User: The target is a bacterial VapC family toxin from a type II toxin-antitoxin system: MRLLLDTHVALWAIADSKRLSKAARSMMTEADEVYVSAASVWEVAIKRTLGKIDLDAQTFASAVRDSGFMSLAISDKHAAGVQALPLHHADPFDRLLAAQAIAEPLRLLTADPQLEPYSELVVRV

The starting design is an antibody Fv: VH: EVQLVESGGGLVQPGGSLRLSCAASGFTGTFYRYHWVRQAPGKGLEWVGLIKTGSGSTIYDPKFQDRATISADNSKNTAYLQMNSLRAEDTAVYYCARAPYRRILYWGQGTLVTVSS VL: DIQMTQSPSSLSASVGDRVTITCRASRDISNKLNWYQQKPGKAPKVLIYYANRLFEGVPSRFSGSGSGTDYTLTISSLQPEDFATYYCLQSYDSPYTFGQGTKVEIK

Folding the sequences together gives this model.
Amino acid sequence: MRLLLDTHVALWAIADSKRLSKAARSMMTEADEVYVSAASVWEVAIKRTLGKIDLDAQTFASAVRDSGFMSLAISDKHAAGVQALPLHHADPFDRLLAAQAIAEPLRLLTADPQLEPYSELVVRV
Amino acid sequence: EVQLVESGGGLVQPGGSLRLSCAASGFTGTFYRYHWVRQAPGKGLEWVGLIKTGSGSTIYDPKFQDRATISADNSKNTAYLQMNSLRAEDTAVYYCARAPYRRILYWGQGTLVTVSS
Amino acid sequence: DIQMTQSPSSLSASVGDRVTITCRASRDISNKLNWYQQKPGKAPKVLIYYANRLFEGVPSRFSGSGSGTDYTLTISSLQPEDFATYYCLQSYDSPYTFGQGTKVEIK
Repeated sequence: MRLLLDTHVALWAIADSKRLSKAARSMMTEADEVYVSAASVWEVAIKRTLGKIDLDAQTFASAVRDSGFMSLAISDKHAAGVQALPLHHADPFDRLLAAQAIAEPLRLLTADPQLEPYSELVVRV
Repeated sequence: EVQLVESGGGLVQPGGSLRLSCAASGFTGTFYRYHWVRQAPGKGLEWVGLIKTGSGSTIYDPKFQDRATISADNSKNTAYLQMNSLRAEDTAVYYCARAPYRRILYWGQGTLVTVSS
Repeated sequence: DIQMTQSPSSLSASVGDRVTITCRASRDISNKLNWYQQKPGKAPKVLIYYANRLFEGVPSRFSGSGSGTDYTLTISSLQPEDFATYYCLQSYDSPYTFGQGTKVEIK
């Protein structure tokens, strides 16, 4: 089972936060590989600039690697795939993560119920 | 700096047992696996098994299943290999290795086990 | 068990030579192949993981390629410190299995 983390799940995982559910921890422990997208690094950078998070984006990227997760680059196929998604919500980062999950394929772990309609590959945790 | 240090090697008689330790330092996170790999003198590398630190579940090469036990103490950041019913062909340097998922990236220096009468 | 066959078993080369070592799996291992260097009396150290990903701090003269069952380690310009034995490892399926090793000797 190959996983892609959404940005919040990735943040909780690197911080070993109690907000990371037991189901998410179990899936991540038993996975074949866990990915964190460059889209999540980009989202952290934007949130840092806006003062919404007190975490440097380069520090986040390093922590992702130190936690043993793989980095997932954004390809043209990923970016173009966004246009085929239904308009369930407006968050461009979540939409790109869903497109990446569909294209690879990967199971996308999220705590956000708004992502579930995008694909059967989305796993609410 | 990440570091793995094996201990517990030495001379053992045939039929004896040994318990090897692997002390890890400088690692963070809970999604790493410990591996045990051995190398007989002048020979190649041979995988013994692994333990997943998150769940404690283990996987072994079937050749060792009946006489090897891998365990971990996460509070001490230490993994163990128990080997029973030792024979001369078990003489090897035993390495501990640490892996995020399927990537064995970090190795200890090894500890020599000699099985001889 | 997946068998890993390395080739050649040994080779001698001069400083500056391009060296190629191959590893063949008995079945598809989906790029779950790592390359290790081991110097005499030392532990192995990783060069490449997942067929073609260079580990941090490893010199860029090392590269990996291949897919499916056939994988290659290349040293583009052999250096004196590259005298070692090289191993491949498949981590696709248990038990994990190593190739038998390739000894590289500097002329």

How does it sit?

Reply: Everything here, structures and outcomes alike, is computed rather than measured, so real binding may differ. Antibody residues carry H: or L: for heavy or light chain, target residues have no prefix, and numbering is sequential along each chain.

In CDR-H3, H:Tyr101 lies against Ala31 through Val34 and Phe69, hydrogen-bonding to the Met28 backbone. H:Phe31 rests on Met28 and Phe69. H:Lys52, H:Arg102 and H:Arg103 pair with Glu30, Asp32 and Glu33 respectively, while the light chain covers Met70.

User: What do H:p.Lys52Pro and H:p.Tyr101Leu do?

Reply: They are predicted to diminish binding sharply. Proline cannot keep the CDR-H2 salt bridge to Glu30, and leucine lacks tyrosine's ring and hydroxyl. Either loss could matter, but no reliable pose emerges.

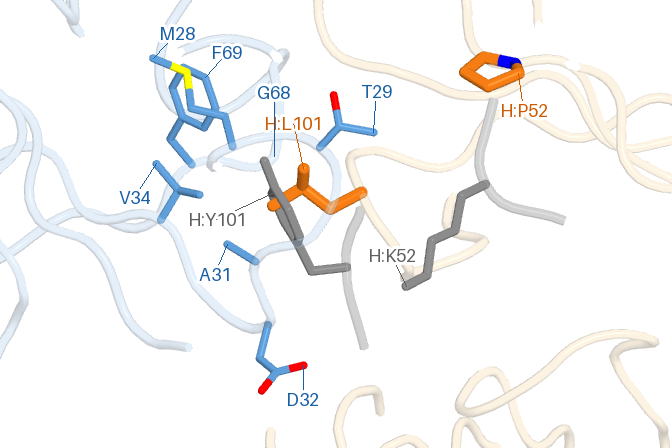
H:p.Tyr101Leu and H:p.Lys52Pro with Met28, Val34 and Phe69, showing old side chains in gray, new ones in orange and target residues in blue. In every panel, a dashed line is a polar contact in that particular model; only those that persist from model to model count as bonds in the text.

User: And H:p.Ser57His with L:p.Tyr50Arg?

Reply: Predicted binding is reduced. In the parent, H:Ser57 only grazes Glu30, whereas L:Tyr50 in CDR-L2 hydrogen-bonds to Glu33 and leans on Met70. The tyrosine seems to have more to lose, though the new placement is uncertain.

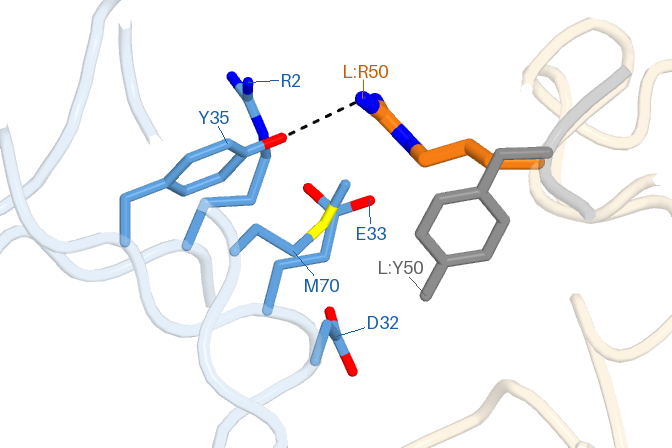
L:p.Tyr50Arg with Arg2, Glu33 and Met70.

User: What about H:p.Tyr32Thr?

Reply: This design is predicted to bind worse. The CDR-H1 tyrosine touches Ser67 and hydrogen-bonds to the Asp66 backbone; threonine, probably too short, makes no lasting contact. The antibody also shifts, and L:Tyr50 leaves Met70.

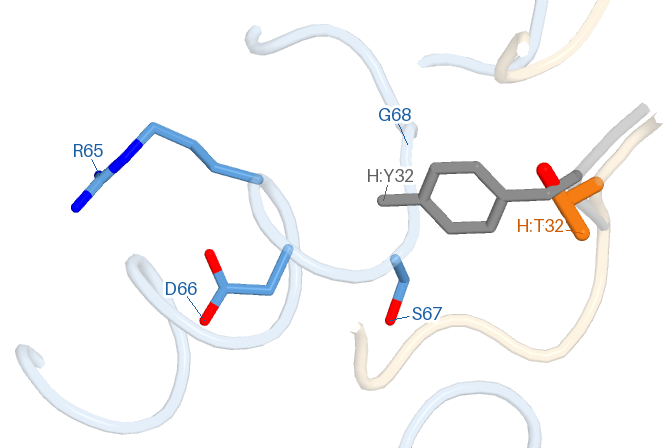
H:p.Tyr32Thr beside Asp66 and Ser67.

User: How do H:p.Thr53Val, H:p.Ser57Arg, H:p.Pro100Tyr and H:p.Tyr101Phe fare together?

Reply: The predicted effect is positive, and this becomes the parent. H:Arg57 gains a salt bridge to Glu30. Where proline meets only Gly68, H:Tyr100 adds Ser67 and a hydrogen bond to the Asp66 backbone, which H:Tyr32 gives up. H:Phe101 keeps most of its packing but loses the Met28 bond, and H:Val53, like threonine, makes no stable contact. Elsewhere, H:Phe31 reaches Leu20 and Arg25, and L:Tyr50 bonds to the Asp32 backbone. This design alone cannot apportion the credit.

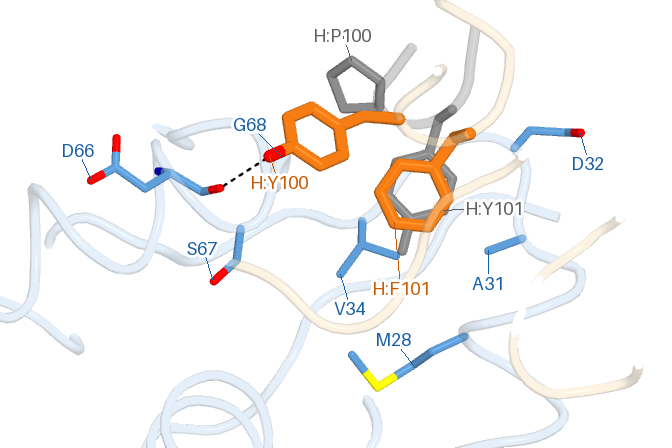
H:p.Tyr101Phe and H:p.Pro100Tyr with Met28, Val34, Asp66 and Gly68.

User: What happens with H:p.Gly29Ser?

Reply: It is predicted to diminish binding. Glycine skims Asp66 and Ser67; serine settles against Ser67, but H:Phe31 loses Arg25 and H:Phe101 loses Ala31. A side chain here may nudge CDR-H1 and unsettle both rings.

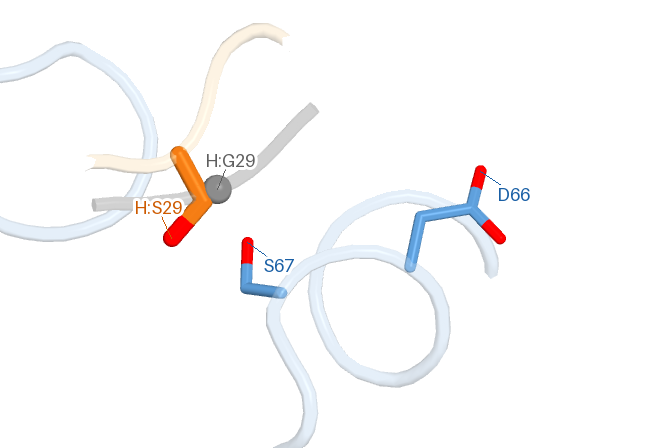
H:p.Gly29Ser near Asp66 and Ser67.

User: And H:p.Phe101Trp?

Reply: This mutation is predicted to boost binding and is carried forward. Tryptophan retains Ala31, Asp32, Val34 and Phe69, adds Gly68, and restores the Met28 backbone bond. Its broader ring and NH donor plausibly outweigh H:Phe31 losing Phe69.

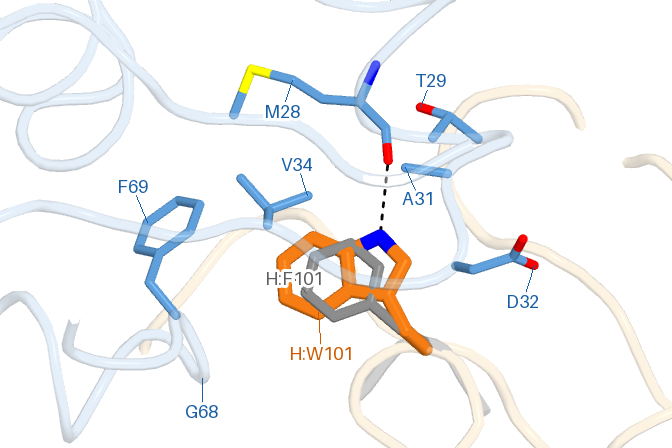
H:p.Phe101Trp among Met28, Val34, Gly68 and Phe69.

User: What does H:p.Tyr100Pro do?

Reply: The predicted effect is negative. Proline keeps Gly68 but forfeits Ser67 and the Asp66 bond. Backbone bonds from H:Arg33 to Thr29 and from L:Tyr50 to Asp32 also disappear. This isolated reversal supports a contribution from H:Tyr100 itself.

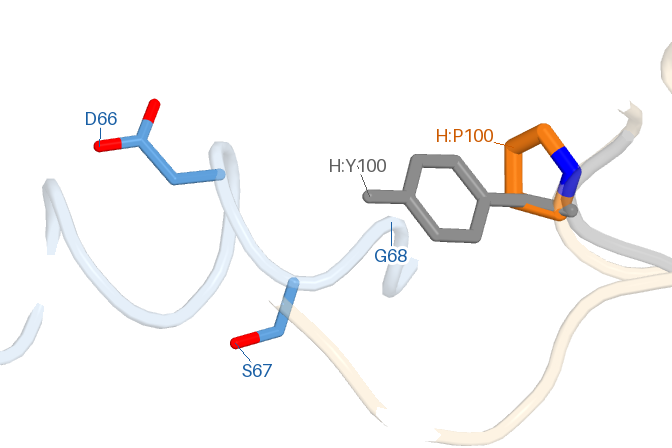
H:p.Tyr100Pro with Asp66, Ser67 and Gly68.

User: How about H:p.Phe31Trp, H:p.Val53Ala, H:p.Tyr100Trp and L:p.Glu56Arg?

Reply: Predicted binding is greatly reduced. H:Trp31 trades Arg25 for Ala13, Thr29 and Phe69, while H:Ala53 loses a faint touch on Thr29. H:Trp100 stays against its loop without the Asp66 bond, and reversing the charge of L:Glu56 removes a salt bridge to Arg65. Extra bulk apparently fails to offset the polar losses, though no mutation is isolated.

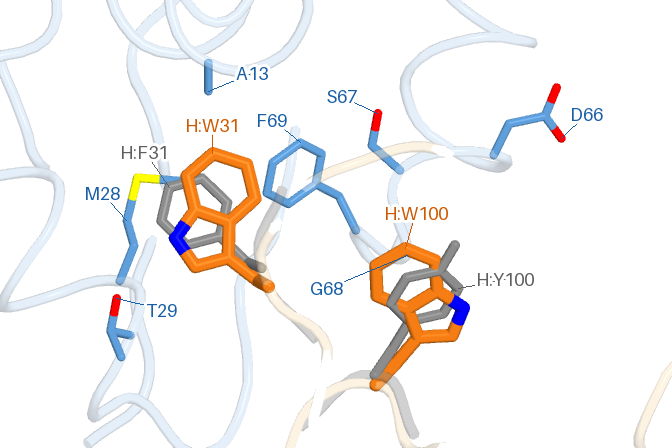
H:p.Phe31Trp and H:p.Tyr100Trp with Ala13, Met28, Asp66 and Phe69.

User: And H:p.Arg57Lys with L:p.Tyr50Arg?

Reply: The pair is predicted to bind worse. Lysine preserves the Glu30 bridge. L:Arg50 gains one to Glu33, but drops Met70 and the Asp32 backbone bond and approaches the target's Arg2. Repulsion there may contribute.

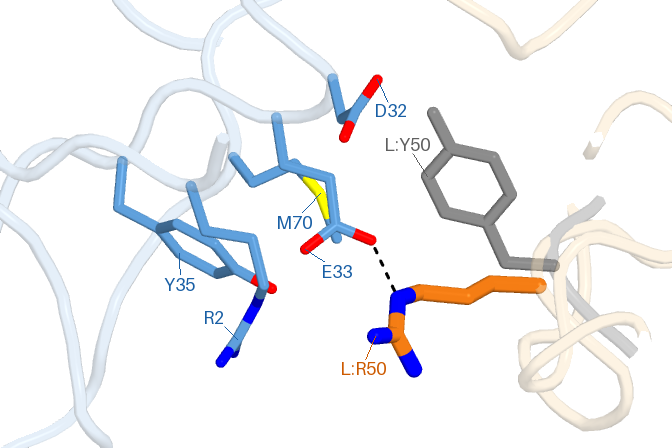
L:p.Tyr50Arg near Arg2, Asp32, Glu33 and Met70.

User: What comes of H:p.Phe31Glu with L:p.Tyr50Lys?

Reply: The predicted effect is strongly negative. Charges replace two rings, one against Leu20, Arg25 and Met28, the other against Glu33 and Met70. Lost hydrophobic packing is a likely cause, but there is no dependable pose to inspect.

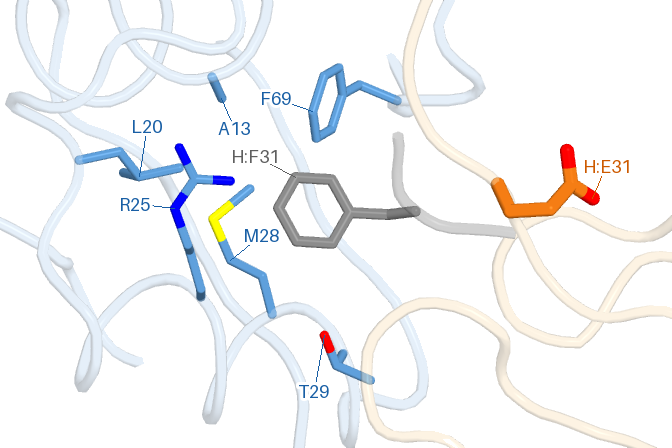
H:p.Phe31Glu overlaid on the parent's pose, with Leu20, Arg25 and Met28.

User: What about L:p.Tyr50Gln?

Reply: Predicted binding is essentially unchanged, so the parent stays. Glutamine keeps Met70 and hydrogen-bonds to Glu33 instead of the Asp32 backbone, suggesting that a ring is optional here.

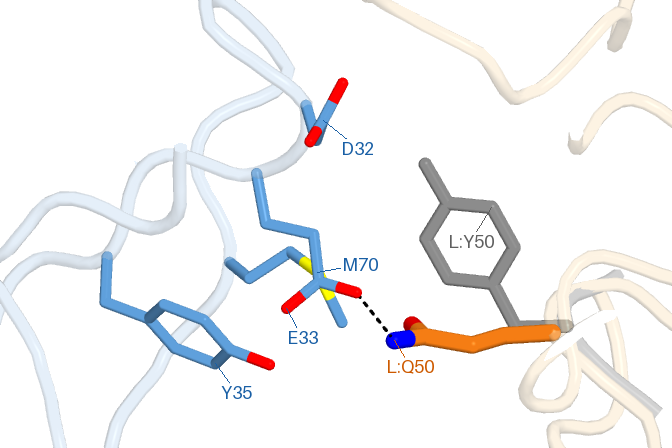
L:p.Tyr50Gln with Asp32, Glu33 and Met70.

User: And H:p.Phe31Asp?

Reply: It is predicted to bind far worse. The complex cannot be placed with confidence, but a short carboxylate presumably suits Leu20 and Met28 much less than a phenyl ring does, even with Arg25 nearby.

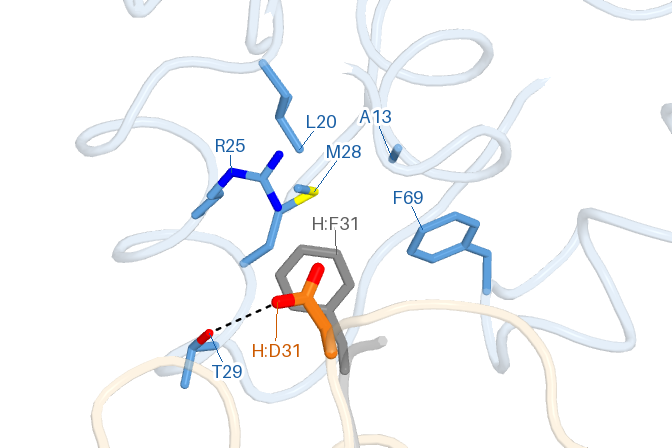
H:p.Phe31Asp with Leu20, Arg25, Met28 and Phe69.

User: How do H:p.Ser55Gly, H:p.Arg103Tyr, L:p.Lys32Arg and L:p.Arg53Asn fare?

Reply: Together they are predicted to diminish binding severely. H:Gly55 loses serine's hydrogen bond to Glu30, H:Tyr103 swaps a Gly68 backbone bond for one to Glu33, and L:Asn53 scarcely reaches Met70, which arginine covers. L:Arg32 keeps the Glu33 bridge but nears the like-charged Arg2. Although H:Arg102 gains a bridge to Glu33, the backbone bonds to Thr29 and Asp32 go. The cost may be spread across these changes.

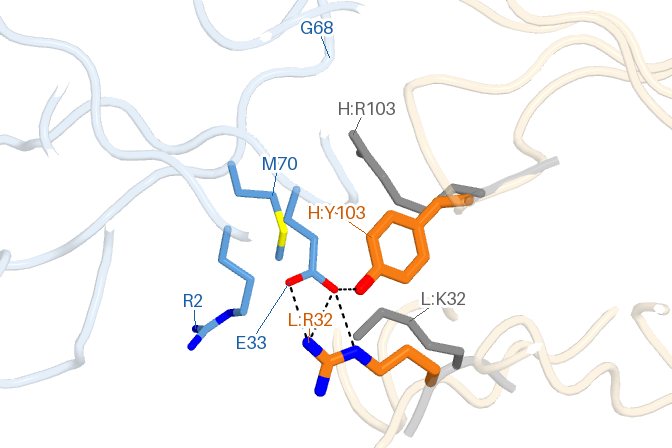
H:p.Arg103Tyr and L:p.Lys32Arg with Arg2, Glu33, Gly68 and Met70.

User: What do H:p.Thr30Ile and H:p.Gly54Pro do?

Reply: Predicted binding is improved, making this the parent. In CDR-H1, isoleucine keeps Asp16 and extends to Ala13. In CDR-H2, proline meets Thr29 where glycine has no stable contact, and H:Phe31 reaches Thr29 too. Added nonpolar contact with the target's helices may explain the gain, whether from one mutation or both.

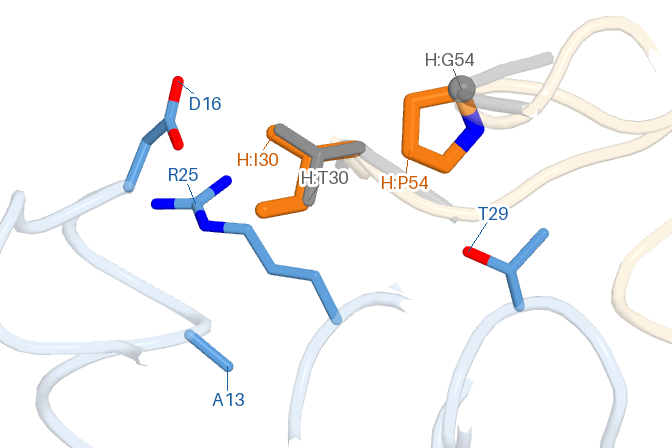
H:p.Thr30Ile and H:p.Gly54Pro with Ala13, Asp16 and Thr29.

User: And H:p.Trp101Phe with L:p.Ser30Asp?

Reply: The predicted effect is about neutral, and neither is kept. Phenylalanine loses Gly68 and the Met28 bond, while L:Asp30, like serine, stays off the target. H:Phe31 regains Phe69, perhaps compensating, but the contacts do not really explain why tryptophan's earlier advantage is missing.

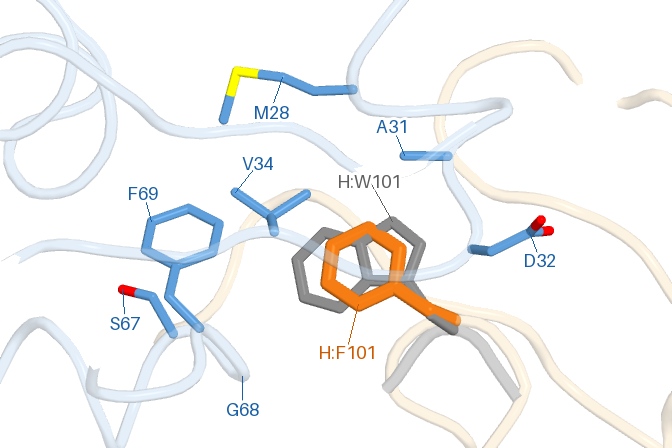
H:p.Trp101Phe among Met28, Val34, Gly68 and Phe69.

User: What about L:p.Ser30Asp alone?

Reply: It is predicted to bind about as well as the parent, which stays. Neither residue at this CDR-L1 position engages the target, so aspartate is unlikely to be masking a penalty from H:Phe101 in the previous design.

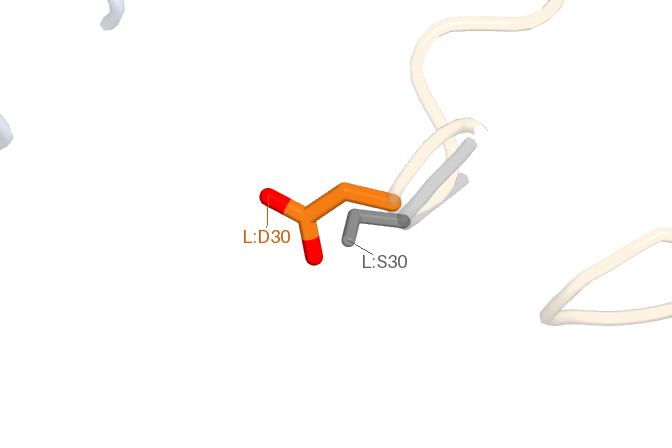
L:p.Ser30Asp, with no target residue near enough to draw.

User: Which design is best overall?

Reply: The one carrying H:p.Thr30Ile, H:p.Thr53Val, H:p.Gly54Pro, H:p.Ser57Arg, H:p.Pro100Tyr and H:p.Tyr101Trp. It has a confidently modelled interface and is predicted to bind far better than the start.

Its sequence is: VH: EVQLVESGGGLVQPGGSLRLSCAASGFTGIFYRYHWVRQAPGKGLEWVGLIKVPSGRTIYDPKFQDRATISADNSKNTAYLQMNSLRAEDTAVYYCARAYWRRILYWGQGTLVTVSS VL: DIQMTQSPSSLSASVGDRVTITCRASRDISNKLNWYQQKPGKAPKVLIYYANRLFEGVPSRFSGSGSGTDYTLTISSLQPEDFATYYCLQSYDSPYTFGQGTKVEIK

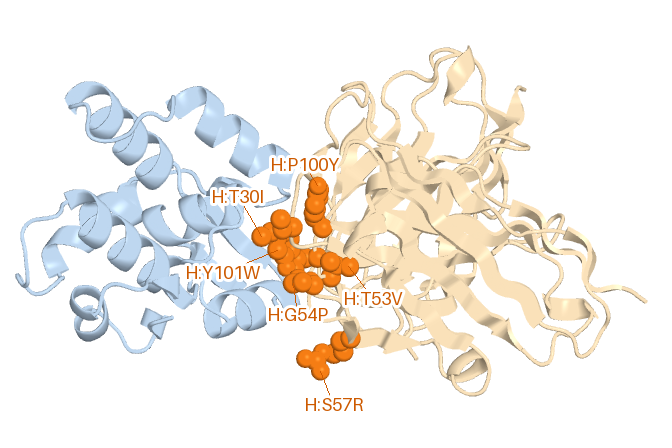
The whole final complex, with the target pale blue, the antibody pale orange and side chains that differ from the start as orange spheres.

User: So what does this target want from a binder?

Reply: The predictions favor three aromatic anchors: H:Phe31 against Leu20 and Met28, H:Tyr100 along Asp66 to Gly68, and H:Trp101 against Val34 and Phe69, where phenylalanine can also serve in the final setting. Nonpolar H:Ile30 and H:Pro54, favored as a pair, extend that surface.

Around it, basic side chains meet the acidic stretch: H:Lys52 and H:Arg57 at Glu30, H:Arg102 at Asp32, and L:Lys32 at Glu33. H:Arg33 and H:Arg103 hold the target backbone, and Met70 is covered by L:Arg53 and a neutral L:Tyr50 or L:Gln50.

The predictions disfavor acids in place of H:Phe31, proline for H:Tyr100, serine for H:Gly29 and, in the starting design, threonine for H:Tyr32. New positive charge near the target's Arg2 also looks unfavorable, though that evidence comes only from combined mutations.